Client: The target is an atypical PilZ domain-containing cyclic di-GMP receptor from Acidithiobacillaceae, possibly just one domain of it.

Its sequence is: MDGPGVAITAKLPVAIRSWSGQEEEFAEFMGDNRVLLRALLIWEEECSNAEEDDRSALAQLQIKTDLLLTLLSAGIRAQEPLPAQYPCELRSDSLQIAIDDDWKPFDSPAQVEIFLHPRLAMPLRLPGAGFEKMVTDSVTPLWRFPFRLSPSVQEMLDRLIFRHHRREVARLRESRMDRKTRKE

The starting design, a 90-residue minibinder, is: MRLSEAELRRYFRYFLRVVKRGAERAGNPLAVAAAEVLLRYKFSPKLVENVIEEFERGNYEAFLSGFPEEDAEAFRRAFRELKEALARSR

Here is the predicted structure of the unmutated complex.
């Protein structure tokens, strides 16, 4: 279980669509989500393991990784353009998104498509009941979108968010150490 | 005789399943995941063209070095058939 403050914070392409509410469509979303999240988690694991392997294993992984990244990018060149980007906070159970004043939420169930990686033309699909406007001092309205995922997809998303959080904590720690070592 | 897009799609999906199987047996989970993602992309003849170009540019024989021999042979057959199918679809 991740904590309330753990999130992926980034400007990401997002499309918002209506959703039928039907179990067949939900199952399709979860199938797509499993494929995407598995790919992202495996990619991070393979890159981490390569840093610890000998030169022969590292060279082989680089060949496999380069070709596969290029193949996945080929899909981007063949697909429709990505949607507009918005500042987002993606948490285990909700998405916060900053959208300009002229946008109006659906009064019906929605499915949010969020693109987590620039080399993948495949969104994470987040079905939910609707948007909640948040109170903020910001000029740009902030919206909260609670979503529901199957247990296996939820577990994979939690792992991805946690790994992102761990990388951000490590990055901030290194920045502090760099500033500390510069002081004499 | 000109192949329809539906026929080209069947050749493409078959090729990707061969890639997936060989990658599974080679212990290459990233390649398995990539094949699964490609199977879920919106189909188009352009996607097929791009995938063929990337395999040829990327020296796919190095990619196949981890495959069992029978899976590498299956790849070469399916890839050749896919290229012929693309040519017949134009």
């Amino acid at each position: 279980m991740d904590g309330p403050g753990v999130a992926i914070t980034a400007k990401l392409p997002v499309a918002i669509r209506s959703w039928s509410g039907q179990e067949e469509e939900f199952a399709e979303f979860m199938g797509d989500n499993r494929v995407l999240l598995r790919a992202l988690l495996i990619w991070e694991e393979e890159c981490s393991n390569a840093e610890e392997d000998d030169r022969s294993a590292l060279a082989q992984l680089q060949i496999k990784t380069d070709l596969l990244l290029t193949l996945l990018s080929a899909g981007i060149r063949a697909q429709e353009p990505l949607p507009a980007q918005y500042p987002c906070e993606l948490r285990s159970d909700s998405l916060q998104i900053a959208i300009d004043d002229d946008w109006k939420p659906f009064d019906s169930p929605a499915q949010v498509e969020i693109f987590l990686h620039p080399r993948l033309a495949m969104p994470l699909r987040l079905p939910g009941a609707g948007f909640e406007k948040m109170v903020t001092d910001s000029v740009t309205p902030l919206w909260r979108f609670p979503f529901r995922l199957s247990p296996s997809v939820q577990e994979m998303l939690d792992r991805l968010i946690f790994r992102h959080h761990r990388r951000e904590v490590a990055r901030l720690r290194e920045s502090r150490m760099d500033r500390k070592t510069r002081k004499e | 005789m000109r192949l329809s897009e539906a026929e080209l799609r069947r050749y493409f999906r078959y090729f990707l399943r061969v890639v997936k199987r060989g990658a599974e047996r080679a212990g290459n989970p990233l390649a398995v995941a990539a094949a699964e993602v490609l199977l879920r992309y919106k189909f188009s003849p352009k996607l097929v063209e791009n995938v063929i170009e990337e395999f040829e540019r990327g020296n796919y024989e190095a990619f196949l070095s981890g495959f069992p021999e029978e899976d590498a042979e299956a790849f070469r057959r399916a890839f050749r058939e896919l290229k012929e199918a693309l040519a017949r679809s134009r």

What is the site like?

Consultant: It is mostly helical, spanning target G31 to E46 and L61 to A78, plus a loop from R119 to M122. It mixes hydrophobic and charged side chains. Every structure and outcome here is a computed prediction, with no binding measurements behind it.

Client: The first step swaps P to R at position 29, in binder helix 2. What happens?

Consultant: Predicted affinity rises, and this becomes the reference, the design that further swaps build on. Proline rests against target I42. Arginine keeps that contact and adds salt bridges to target E45 and E46, so complementary charge probably explains the gain.

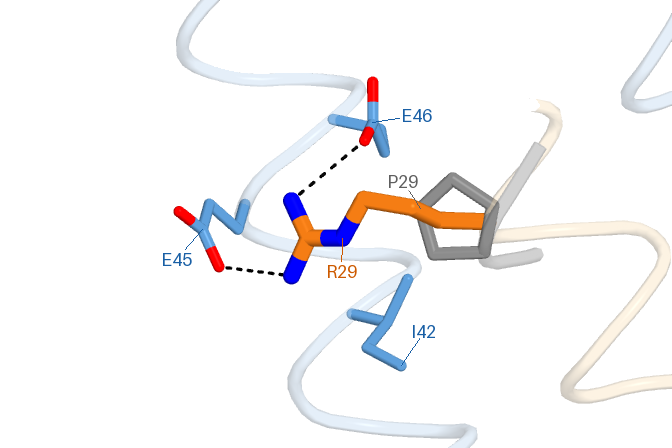
P to R at binder position 29 beside target I42, E45 and E46, with the old side chain gray, the new one orange and target residues blue. In every panel, a dashed line is a polar contact in that particular model; the discussion ignores those that don't recur across predictions.

Client: What about L to K at position 30, V to G at 37 and R to A at 40, all in helix 2?

Consultant: Together they are predicted to be strongly deleterious. In the reference, L30 lies against target I42, W43, E46 and L68, V37 meets target L72, and R40 pairs with target D32. The variant has no reliable placement, so I can only infer that burying a charge, removing packing and losing a salt bridge are costly in combination.

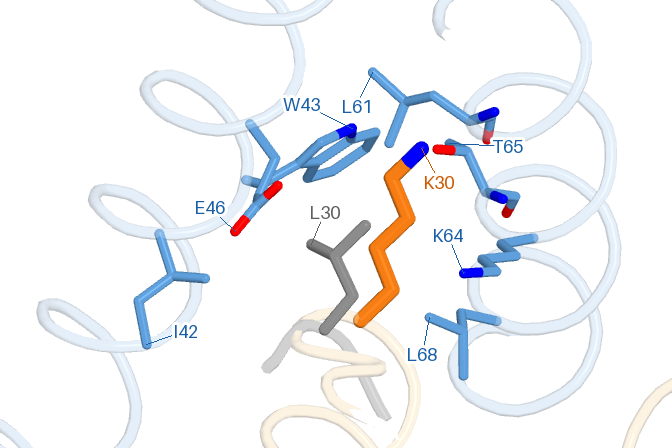
L to K at position 30, overlaid on the reference pose, among target residues including I42, W43 and L68.

Client: And L to F at position 38, in the same helix?

Consultant: Predicted affinity falls. Leucine touches target L71, and phenylalanine also reaches L72 and G75. However, binder A34 loses target L68, and binder E36 loses its salt bridge to target R38. The bulkier ring may gain its contacts at its neighbours' expense.

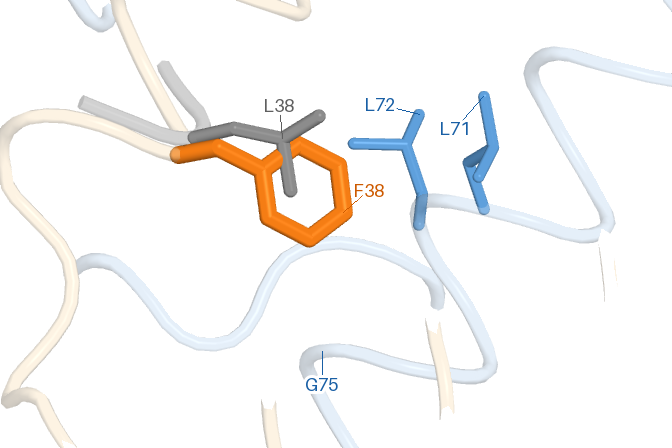
L to F at position 38, with target L71, L72 and G75.

Client: The next step combines R to Q at position 29, R to I at 40 and, in helix 4, F to E at 63.

Consultant: That brings a large fall in predicted affinity. Binder Q29 and I40 keep their packing but cannot form the arginines' salt bridges. Binder E63 still meets target L67 and hydrogen-bonds to T70, but it also sits against the target's acidic D66. All three plausibly worsen the charge match, though this step cannot apportion the loss.

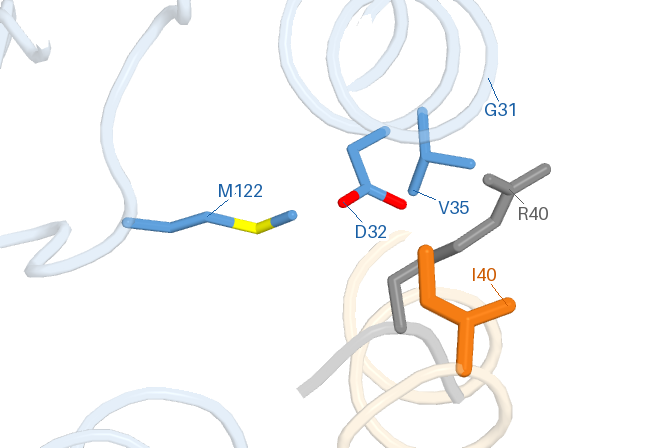
R to I at position 40, with target G31, D32, V35 and M122.

Client: How does N to D at position 59, in a binder loop, fare?

Consultant: It is predicted to be neutral and is not carried forward. Neither side chain has a lasting contact with the target, which probably explains why the added charge matters little.

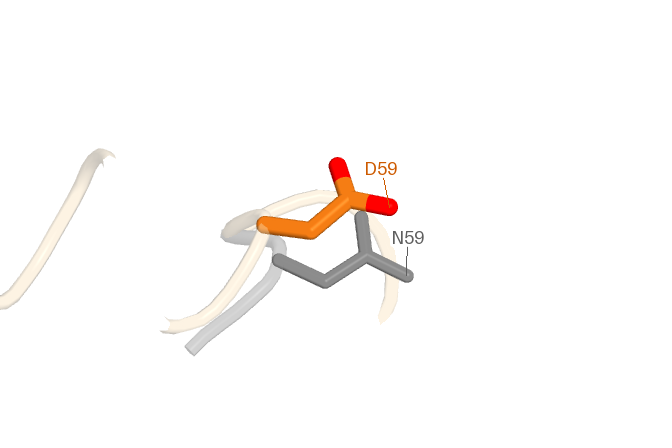
N to D at position 59, with no target residue near enough to draw.

Client: What of V to I at position 19 in helix 1, with N to G at 50 and E to S at 54 in helix 3?

Consultant: The set is predicted to be beneficial, and all three join R29 in the new reference. Binder position 19 makes no steady target contact either way. G50 gives up asparagine's hydrogen bond to the backbone of target A74 and only grazes the surface. S54 loses glutamate's salt bridge to target R77 but stays against T70 and L71, hydrogen-bonding to the T70 backbone. Meanwhile, binder K46 gains a hydrogen bond to the backbone of target R77. Smaller side chains may let helix 3 settle better, but no single swap can take the credit.

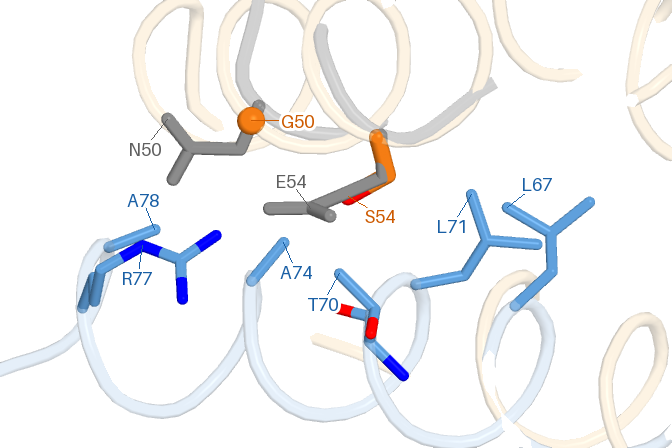
E to S at position 54 and N to G at 50, with target residues including T70, L71, A74 and R77.

Client: Suppose we take R to L at position 29.

Consultant: Predicted affinity falls. The salt bridges to target E45 and E46 disappear, and leucine only brushes I42 and E46. A hydrophobic side chain seems a poor substitute for a long, positive one beside this acidic pair.

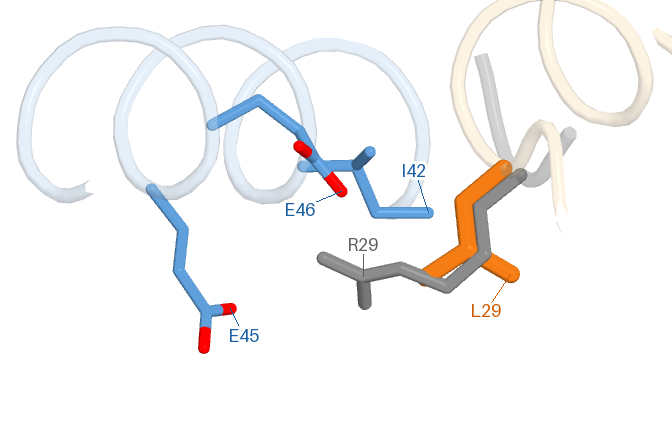
R to L at position 29, with target I42, E45 and E46.

Client: And A to V at position 34 in helix 2, L to M at 38 and F to M at 63?

Consultant: The prediction is strongly deleterious. The binder shifts, and its position 34 trades target L72 for L71. Neither methionine holds a steady contact, whereas L38 met target L71 and L72, and F63 met target L67. Binder V37 and Y41 also lose target L72. All the swaps are hydrophobic, which suggests that shape matters too.

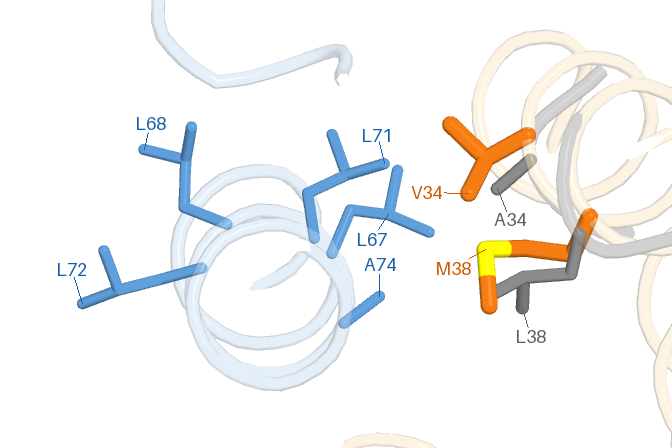
A to V at position 34 and L to M at 38, with target residues including L68, L71 and L72.

Client: What does F to E at position 63 do alone?

Consultant: Predicted affinity falls sharply. Like phenylalanine, glutamate touches target L67, but it brings negative charge close to target D66. Binder R57 also ends up near the like-charged target R77, and binder Y41 and K46 lose hydrogen bonds to the target backbone. Repulsion probably unsettles the wider interface.

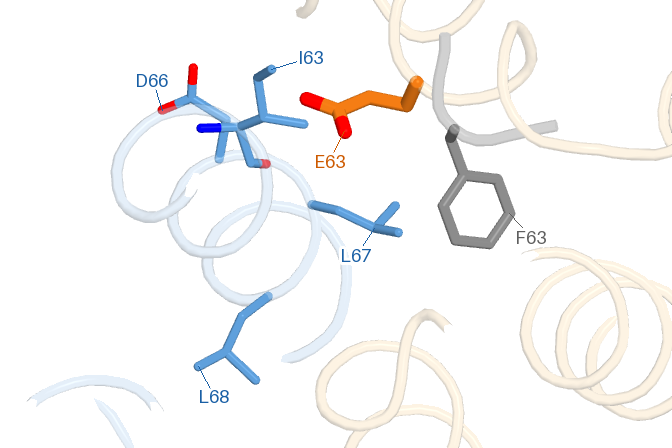
F to E at position 63, with target I63, D66, L67 and L68.

Client: Next is R to E at position 29, A to G at 33 and Y to F at 41, in the loop after helix 2.

Consultant: This step is predicted to be highly deleterious. No trustworthy pose emerges, so the reasons are inferred from the old contacts. Glutamate would face target E45 and E46, glycine removes the methyl group resting on target A39, and phenylalanine lacks the hydroxyl that bonds to the backbone of target L72 and A121.

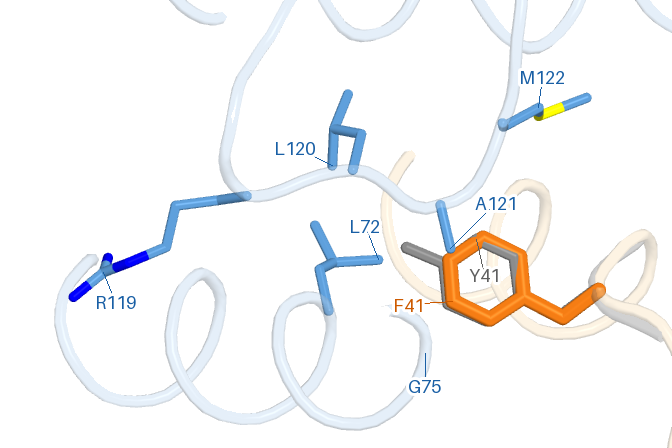
Y to F at position 41, overlaid on the reference pose, with target residues including L72, G75, A121 and M122.

Client: How about R to M at position 40 by itself?

Consultant: There is a steep fall in predicted affinity. Methionine preserves the packing against target V35 and M122 and still touches D32, but cannot form arginine's salt bridge with it. That points to charge as the important feature here.

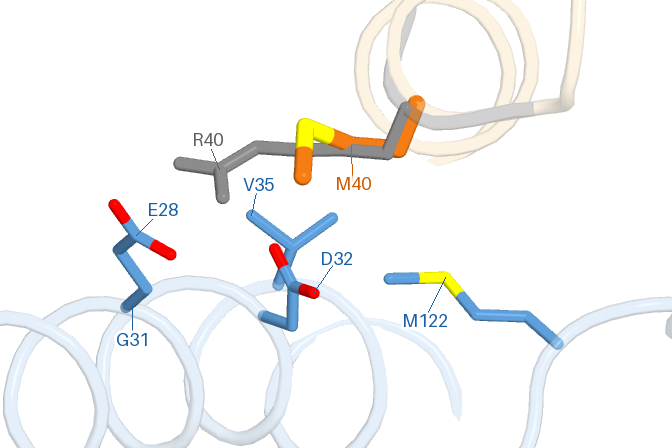
R to M at position 40, with target residues including D32, V35 and M122.

Client: And R to N at position 29, A to V at 34 and G to W at 50?

Consultant: These are predicted to be deleterious. Valine adds target L68 to its L72 contact, and tryptophan covers target A74, R77 and A78, where glycine hardly reached. But asparagine forfeits the salt bridges to target E45 and E46, binder L38 and Y41 stop packing against target L72, and binder K46 loses its hydrogen bond. The added bulk apparently fails to compensate.

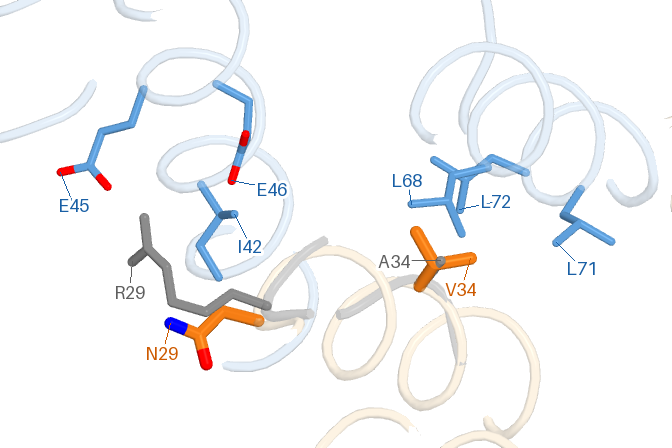
A to V at position 34 and R to N at 29, with target residues including E45, E46, L68 and L72.

Client: What follows from R to L at position 13 in helix 1, Y to M at 41 and V to I at 48 in helix 3?

Consultant: Predicted affinity falls a long way. Binder positions 13 and 48 have no persistent target contact before or after. Methionine retains only target G75, losing tyrosine's hydrogen bonds and its packing against target L72, A121 and M122. That is the likeliest cause, although the other swaps could affect the binder's fold.

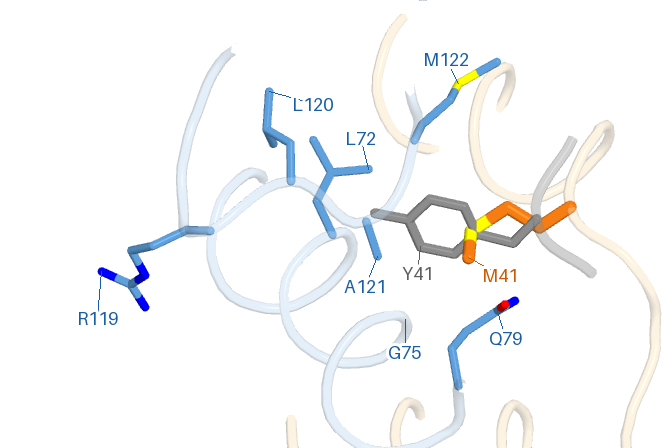
Y to M at position 41, with target residues including L72, G75, A121 and M122.

Client: Consider A to D at position 31 in helix 2, with L to Y at 47 and F to M at 55 in helix 3.

Consultant: A strongly deleterious effect is predicted. Aspartate keeps alanine's contact with target L68 but lies near the negative target D66. Position 47 moves from target A74 and A78 to G75 and I76, while position 55 keeps target L71 and loses L67. The binder shifts, and its A34 and Y41 lose target L72. Both repulsion and altered shape may contribute.

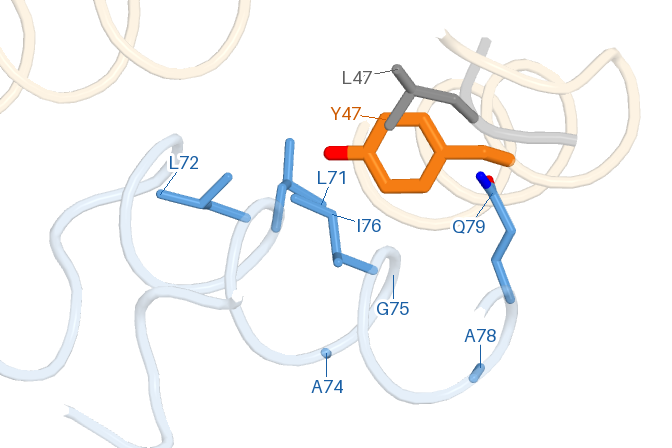
L to Y at position 47, with target residues including A74, G75, I76 and A78.

Client: What if A to D at position 31 comes with L to V at 38 and, in helix 3, K to A at 46?

Consultant: Predicted affinity falls heavily. Aspartate again approaches target D66. Valine keeps target L72 but exchanges L71 for I76. Alanine touches target Q79 in place of lysine's contacts with A78 and the R77 backbone. Binder A34, V37 and Y41 also lose interactions with target L72. The aspartate is a recurring suspect, but it never appears alone.

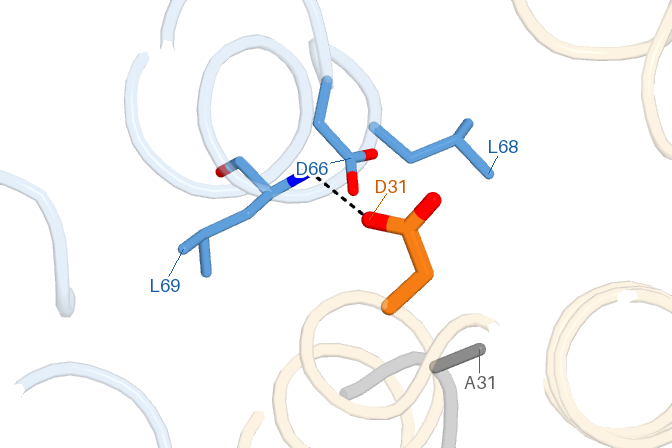
A to D at position 31, with target D66, L68 and L69.

Client: Which design comes out best overall?

Consultant: The reference from the sixth step, whose predicted affinity is far above the starting design's. It carries V to I at position 19, P to R at 29, N to G at 50 and E to S at 54.

Its sequence is: MRLSEAELRRYFRYFLRVIKRGAERAGNRLAVAAAEVLLRYKFSPKLVEGVIESFERGNYEAFLSGFPEEDAEAFRRAFRELKEALARSR

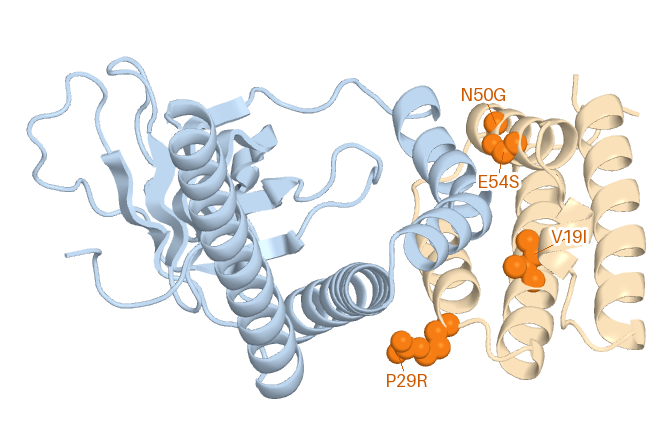
The final complex, with the target pale blue, the binder pale orange and side chains that differ from the start as orange spheres.

Client: So what does this target want from a binder?

Consultant: The predictions favor a well-fitted hydrophobic face supported by positive charge. That means arginine at binder position 29 for target E45 and E46, and at 40 for target D32. Against target L67, L71 and L72, single swaps favor phenylalanine over glutamate at binder 63 and leucine over phenylalanine at 38.

Combined swaps give less direct support for binder Y41, with its ring and hydrogen-bonding hydroxyl, and for K46, which reaches the target backbone. The same goes for the binder's hydrophobic L30, V37, L47 and F55, its alanines at 31, 33 and 34, and small residues at 50 and 54.

The predictions disfavor neutralizing either arginine, placing acidic side chains near target D66, and reshaping the hydrophobic face in ways that loosen contact with target L72.